Target, a bacterial L-asparaginase: MRAIFIITIVMYGVLAGLKSRFSTCYTLCSCIRDSFSNWNLSHMSISLLITGGTIDKHYNPLNGELIFADSNIPALLEQGRCQVDFNIETVMAKDSLEMDDADRASILAACQASETSSIIITHGTDTMVETATVLSQSLQGKTVVLVGAMIPFAFKQSDALFNVGCAIGAVQCLNEGVYIAMNGQIFPWDKVVKNKAKGHFQSI

Starting nanobody, numbered sequentially along the chain: QLQLVESGGGLVQAGGSLRLSCTASGSRDAMGWFRQGPGKEREFVAVIYRFAGEIYYVDSVKGRFTISRDNAKNTLYLQMNSLKSEDTAVYYCAAGDFESSKYDYWGKGTRVTVSS

Predicted structure:
Amino acid sequence: MRAIFIITIVMYGVLAGLKSRFSTCYTLCSCIRDSFSNWNLSHMSISLLITGGTIDKHYNPLNGELIFADSNIPALLEQGRCQVDFNIETVMAKDSLEMDDADRASILAACQASETSSIIITHGTDTMVETATVLSQSLQGKTVVLVGAMIPFAFKQSDALFNVGCAIGAVQCLNEGVYIAMNGQIFPWDKVVKNKAKGHFQSI
Amino acid sequence: QLQLVESGGGLVQAGGSLRLSCTASGSRDAMGWFRQGPGKEREFVAVIYRFAGEIYYVDSVKGRFTISRDNAKNTLYLQMNSLKSEDTAVYYCAAGDFESSKYDYWGKGTRVTVSS
Repeated sequence: MRAIFIITIVMYGVLAGLKSRFSTCYTLCSCIRDSFSNWNLSHMSISLLITGGTIDKHYNPLNGELIFADSNIPALLEQGRCQVDFNIETVMAKDSLEMDDADRASILAACQASETSSIIITHGTDTMVETATVLSQSLQGKTVVLVGAMIPFAFKQSDALFNVGCAIGAVQCLNEGVYIAMNGQIFPWDKVVKNKAKGHFQSI
Repeated sequence: QLQLVESGGGLVQAGGSLRLSCTASGSRDAMGWFRQGPGKEREFVAVIYRFAGEIYYVDSVKGRFTISRDNAKNTLYLQMNSLKSEDTAVYYCAAGDFESSKYDYWGKGTRVTVSS
């Protein structure tokens, strides 16, 4: 409670004694996992499910296209000097616009088979909300964060490292549920859309 | 429904320059130039990517061609310098999205002829 209270005051930069600010802060805290009561775990293992999307694409000099090759995720985690233990599984390498119901069912099955309760899914941005919806209808006992990039990790100015860093933090702190981590924001699965014109996600 | 219209082609002597333009009715994640020479398959020339502005060229045009875009005009350019006879082709503007892996939208092309 006190750590949540301190974090909320720092995040909003609010003056002490503003009751409306404390009410807003308390409402936001309802989504945060009680990580302090569970902190007796010295190591948290996270399942990382790779499904493709822009985050994993590479430039093909033969035809000027972006293609899938080996996933960028291992190199991304190394660049971030990540010390979290991951169980990494490649489920698929697809553009999210090319995913069908069977593909989303495969992602759900991989989540259900995961031995960890904390799951990160790297996913294409265009239909990320559709996959999140499928997962939210069937998963129990899991904290799932979907994440992607607007710019491939292979590009110097990618948003990929930043977004995945946010997802790693979020998955350790959030209650059971399905979330999207993009653009420095964490969204519940049903409170978000992609704004294609602006190239970011936004609340609804 | 994206429309792409190329212009600026013509006849030029070897060593000369041309600038191609492609006016687009909107933006996509990738916009680029392709060319098809006589009796050849269409080949990639250059691409510029949306948000990061990453630019790539086929090796045969590096240092001679420059791709650029004007976001206010929705116009893609190809500045072609030090032209060679092997640059003779129909040049196509193309556009696609990161999430489709393809160039789904194509212009009708503009002819460039390089005389020796």

Every structure and outcome here was computed by a model, and none was measured in an experiment.

## Variant 1: positions 52 and 98

Mutating binder Ala52 to Leu and Phe98 to His ranked far worse than the starting design, which remained the running best. Ala52 had rested against target Ile151, and Phe98 against target Thr54, Leu66, Met150 and Pro152. Polar histidine may have suited that largely nonpolar patch poorly, but the variant could not be placed reliably on the target.

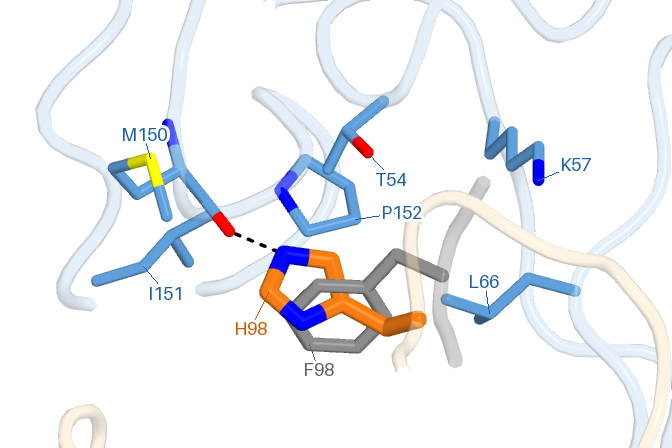
Phe98 to His near target Thr54, Leu66, Met150 and Pro152, with the old side chain gray, the new one orange and target residues blue. Throughout, dashed lines are the polar contacts of just the one model drawn; a bond that most other predictions lack is treated as absent in the text.

## Variant 2: positions 49 and 104

Tyr49 to Phe with Asp104 to Lys came out ahead in the prediction and became the running best. Phe49 kept the ring's contacts with target Tyr59, Leu66 and Phe155, giving up an apparently dispensable hydrogen bond to the target Gly64 backbone. Position 104 had no stable contact before or after, so the contacts left the gain unexplained.

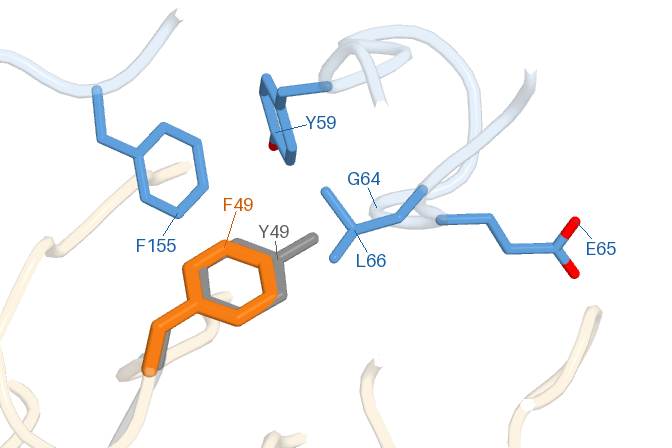
Tyr49 to Phe beside target Tyr59, Gly64, Leu66 and Phe155.

## Variant 3: positions 99 and 103

Glu99 to Leu with Tyr103 to His was predicted to weaken binding greatly. Glu99 had hydrogen-bonded to target Thr54 and Ser96, which a leucine side chain cannot do. Tyr103 had lain against target Gly64 and Glu65, hydrogen-bonding to the glycine's backbone. Both replacements only grazed the target, and the nanobody shifted.

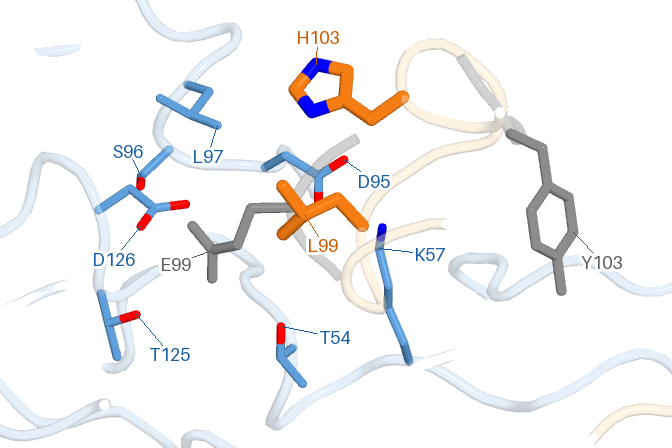
Glu99 to Leu and Tyr103 to His, with target Thr54, Ser96, Leu97 and Asp126.

## Variant 4: positions 52 and 99

With Ala52 to Thr and Glu99 to Thr, the modelled interaction got weaker. Position 52 traded target Ile151 for Phe155, while Thr99 lost the hydrogen bonds to target Thr54 and Ser96. Although polar, threonine was probably too short to reach as glutamate had.

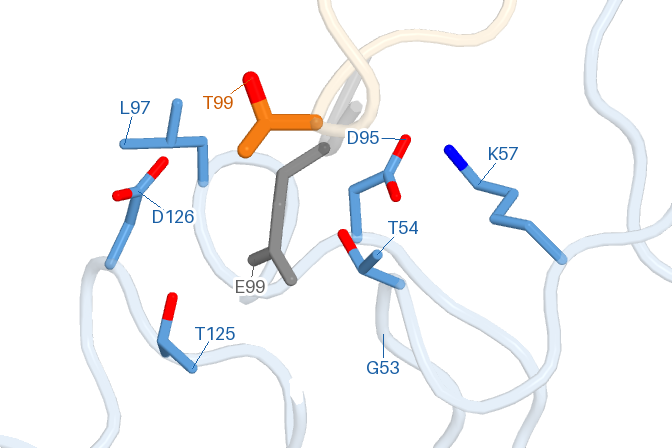
Glu99 to Thr among target Thr54, Lys57, Asp95 and Asp126.

## Variant 5: positions 51 and 53

Phe51 to Gly and Gly53 to Asp had a positive predicted effect, and both were carried forward. The Phe51 ring had touched target Met150, Ile151, Lys198 and Gly199; glycine made little contact, and Asp53 found no stable partner. Binder Phe98, however, gained contacts with target Ile151, Pro152 and Phe155. Removing one ring may have let another settle in, despite some losses elsewhere.

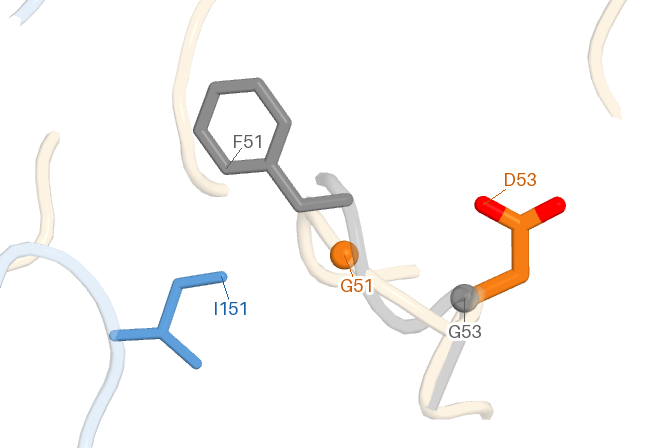
Phe51 to Gly and Gly53 to Asp near target Ile151, with the old binder superimposed on the new pose.

## Variant 6: positions 56 and 99

Tyr56 to Leu with Glu99 to Tyr fell far behind the running best in the prediction. Leu56 still met target Tyr59. Tyr99 touched only target Leu97, abandoning glutamate's hydrogen bonds to target Thr54 and its fit against Gly124 and Asp126, which made position 99 the likelier cause.

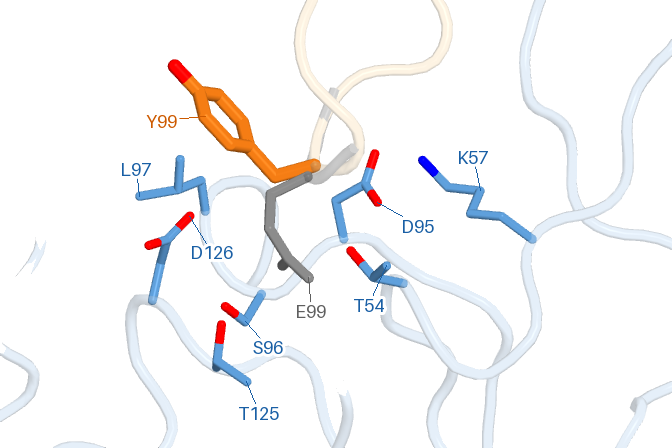
Glu99 to Tyr near target Thr54, Leu97 and Asp126.

## Variant 7: positions 52 and 99

Pairing Ala52 to Arg with Glu99 to Tyr ranked worse. Arg52 lost alanine's contact with target Gln157, and Tyr99 again lay against target Leu97 without bonding to Thr54. A new hydrogen bond from binder Ser101 to the target Leu66 backbone apparently did not compensate.

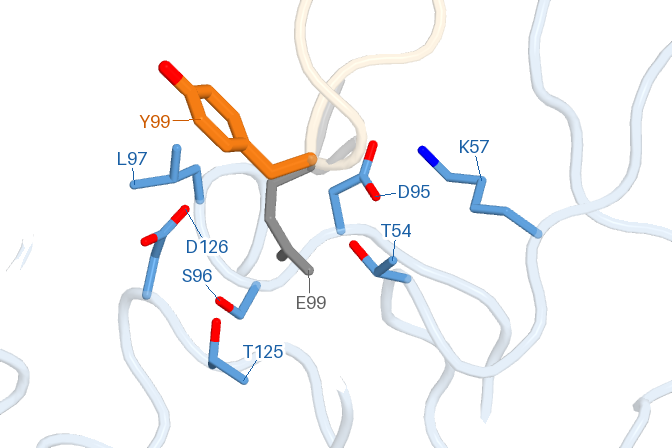
Glu99 to Tyr with target Thr54, Asp95, Ser96 and Leu97.

## Variant 8: positions 30, 98 and 102

Together, Ala30 to Val, Phe98 to Tyr and Lys102 to Gly were predicted to strengthen binding, giving a new running best. Tyr98 stayed against target Thr54, Leu66, Pro152 and Phe155, left Met150 and Ile151, and added a hydrogen bond from its own backbone to target Thr54. Binder Val47 gained contact with target Tyr59, and binder Tyr56 with target Phe155. Position 30 stayed off the interface and position 102 still only brushed target Glu65. The overall fit may have improved, but no single mutation could be credited.

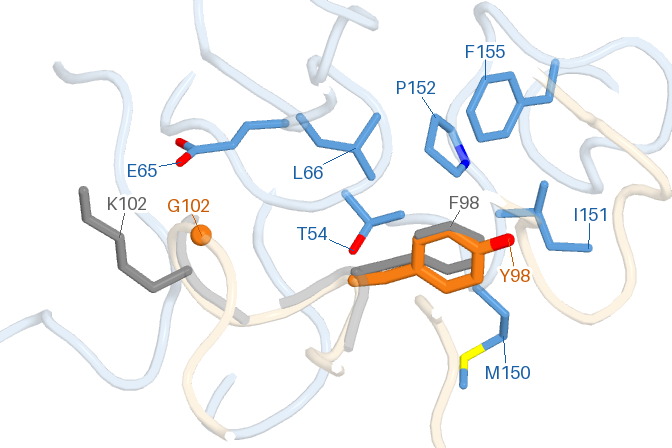
Phe98 to Tyr and Lys102 to Gly, with target Thr54, Glu65, Leu66, Pro152 and Phe155.

## Variant 9: positions 56 and 99

The predicted effect of Tyr56 to Glu with Glu99 to Arg was negative. Glu56 retained target Tyr59 but lost Phe155. Arg99 formed a salt bridge with target Asp126, yet approached the positive Lys194 and lost the hydrogen bonds to target Thr54 and Thr125. Glutamate's hydrogen bonding seemed to matter more than its unfavorable acidic neighbors.

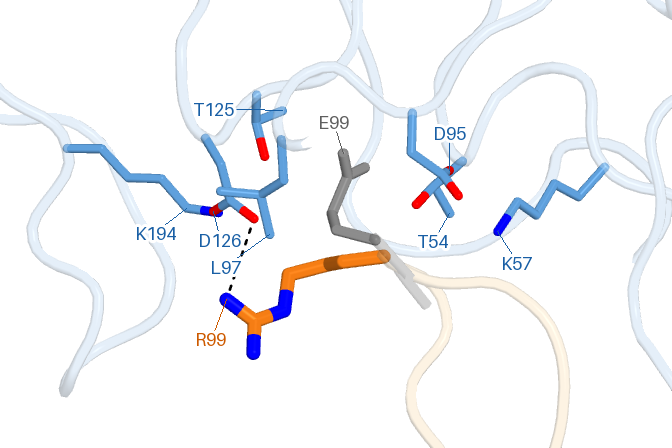
Glu99 to Arg among target Thr54, Thr125, Asp126 and Lys194.

## Variant 10: positions 28, 96 and 102

Arg28 to Ser, Gly96 to Ala and Gly102 to Lys came out behind in the prediction. Positions 28 and 96 remained without stable contacts, and Lys102 skimmed target Glu65 as glycine had. Binder Phe44 lost target Tyr59, but the mutated residues' own contacts offered no explanation.

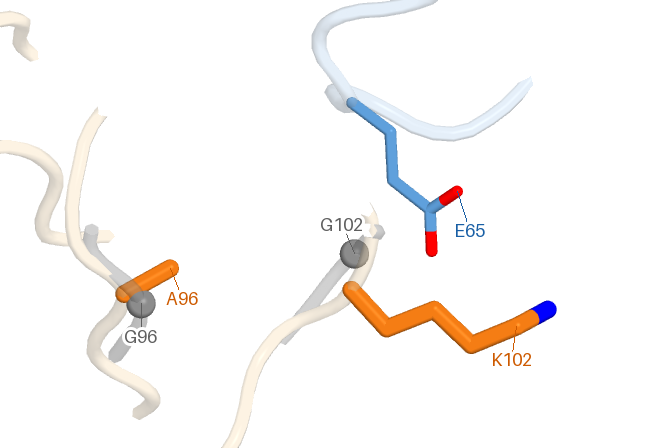
Gly102 to Lys and Gly96 to Ala, with target Glu65.

## Variant 11: positions 51, 102 and 103

After Gly51 to Asp, Gly102 to Tyr and Tyr103 to Asn, the modelled interaction became much weaker. Position 51 stayed marginal. Tyr102 took over the contacts with target Gly64 and Glu65 that Asn103 largely surrendered, while binder Tyr56 lost target Phe155 and binder Ser100 its hydrogen bond to target Lys57. Moving the tyrosine along by one residue may have distorted the loop.

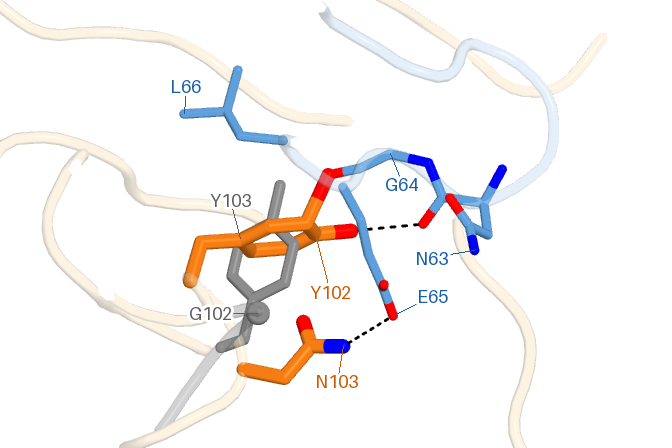
Gly102 to Tyr and Tyr103 to Asn beside target Gly64 and Glu65.

## Variant 12: positions 100 and 102

Ser100 to Gly with Gly102 to Arg ranked worse. The backbone hydrogen bond of position 100 switched from target Lys57 to Asp95. Arg102 formed a salt bridge with target Asp95 and bonded to the target Leu66 backbone, but sat near positively charged target Lys57. Binder Glu99 also exchanged its bonds to target Thr54 for bonding to Ser96, possibly a poor trade.

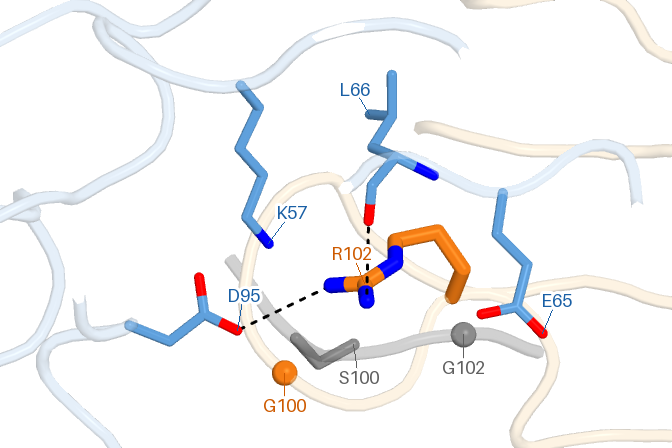
Gly102 to Arg and Ser100 to Gly, with target Lys57, Leu66 and Asp95.

## Variant 13: positions 47 and 101

Combining Val47 to Ala with Ser101 to Arg was predicted to weaken binding. Arg101 replaced serine's hydrogen bond to target Glu98 with a salt bridge, while the smaller Ala47 no longer reached target Tyr59. The lost nonpolar contact may have outweighed the new charge pair.

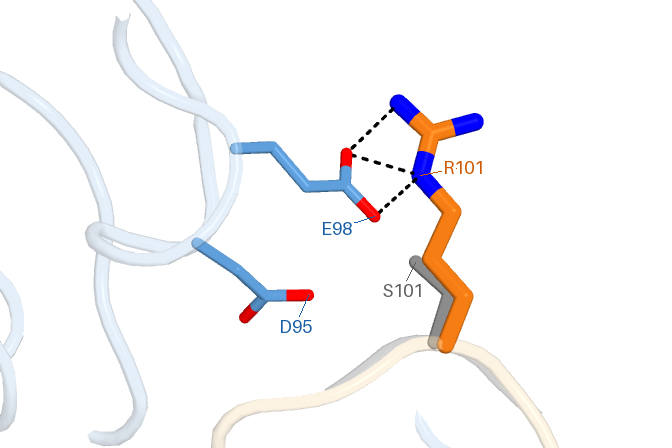
Ser101 to Arg near target Asp95 and Glu98.

## Variant 14: positions 49 and 56

Phe49 to Ala with Tyr56 to Leu ranked about level with the running best and was not kept. Ala49 still touched target Phe155 but lost Leu66, and Leu56 exchanged target Phe155 for Pro61. New hydrogen bonds from the backbones of binder Ala49 and Glu54 to target Tyr59 may have offset the missing rings.

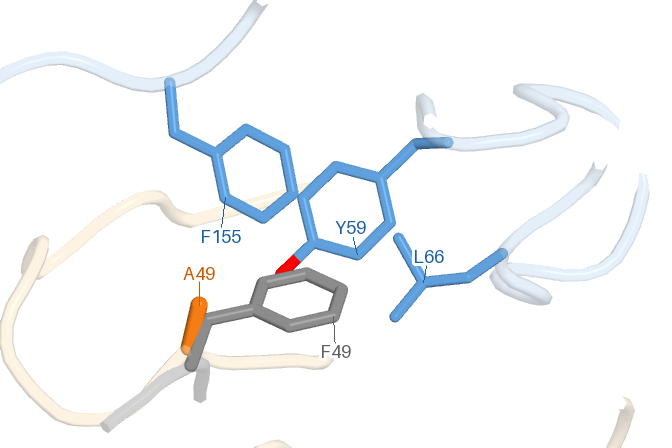
Phe49 to Ala beside target Tyr59, Leu66 and Phe155.

## Variant 15: positions 47 and 103

For Val47 to Ile with Tyr103 to Gln, the predicted effect was strongly negative. Ile47 kept target Tyr59 and added Gly64, but Gln103 lost tyrosine's hold on target Gly64 and Glu65. Binder Phe44 and Tyr56 also shed contacts. Glutamine can hydrogen-bond, so the missing ingredient was plausibly tyrosine's rigid reach.

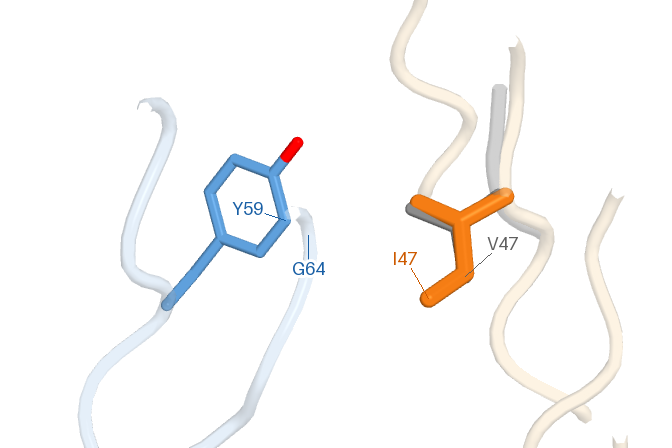
Val47 to Ile next to target Tyr59 and Gly64.

## Variant 16: positions 102 and 103

Gly102 to Asp with Tyr103 to Ser came out far behind in the prediction. Asp102 brought a negative charge near target Glu98, and the short Ser103 no longer held target Gly64 or Glu65. Repulsion and the missing ring could both have contributed.

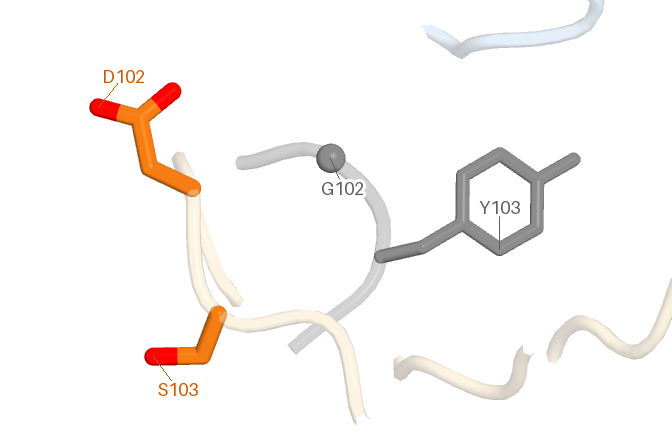
Tyr103 to Ser and Gly102 to Asp, with the old binder superimposed on the new pose and no target residue near enough to draw.

## Variant 17: positions 50, 96 and 102

Arg50 to Leu, Gly96 to Arg and Gly102 to Lys weakened the modelled interaction. Contacts at positions 50 and 102 were unchanged. Salt bridges appeared from Arg96 to target Glu65 and from binder Asp97 to target Lys196. However, Arg96 approached target Lys57, binder Phe44 left target Tyr59, and binder Tyr103 no longer lay against target Gly64. The added charge pairs apparently did not repay the disturbed fit.

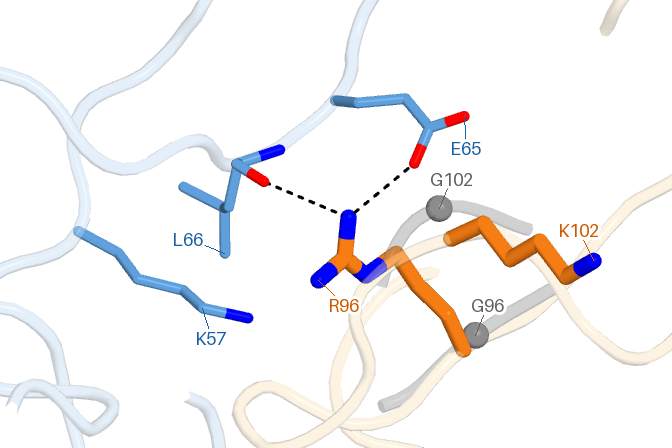
Gly96 to Arg and Gly102 to Lys, with target Lys57, Glu65 and Leu66.

## The resulting design

Variant 8 was the overall best and ranked far better than the start. It carried Ala30 to Val, Tyr49 to Phe, Phe51 to Gly, Gly53 to Asp, Phe98 to Tyr, Lys102 to Gly and Asp104 to Lys, and its interface was predicted with confidence.

Final sequence: QLQLVESGGGLVQAGGSLRLSCTASGSRDVMGWFRQGPGKEREFVAVIFRGADEIYYVDSVKGRFTISRDNAKNTLYLQMNSLKSEDTAVYYCAAGDYESSGYKYWGKGTRVTVSS

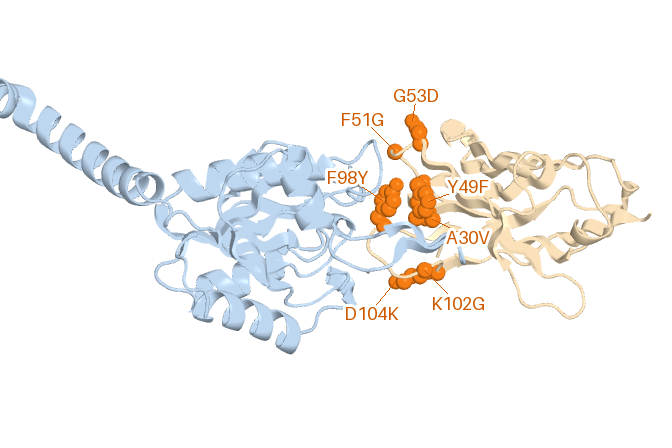
The whole final complex, with the target pale blue, the binder pale orange and side chains that differ from the start as orange spheres.

## What the predictions favored

The predictions favored a binder loop with an aromatic ring at 98 against target Leu66, Pro152 and Phe155, glutamate at 99 hydrogen-bonding to target Thr54, and tyrosine at 103 on target Gly64 and Glu65. Every variant that replaced Glu99 or Tyr103 ranked worse, by a wide margin for Tyr103, although each also carried other mutations.

Binder Phe44, Val47, Phe49 and Tyr56 formed a largely nonpolar surface around target Tyr59, where smaller nonpolar residues at 49 and 56 were tolerated together. Glycine at binder positions 51 and 102 accompanied gains. The changes to avoid, in these predictions, were replacing Glu99, moving or removing Tyr103, and adding salt bridges at the expense of existing packing and hydrogen bonds.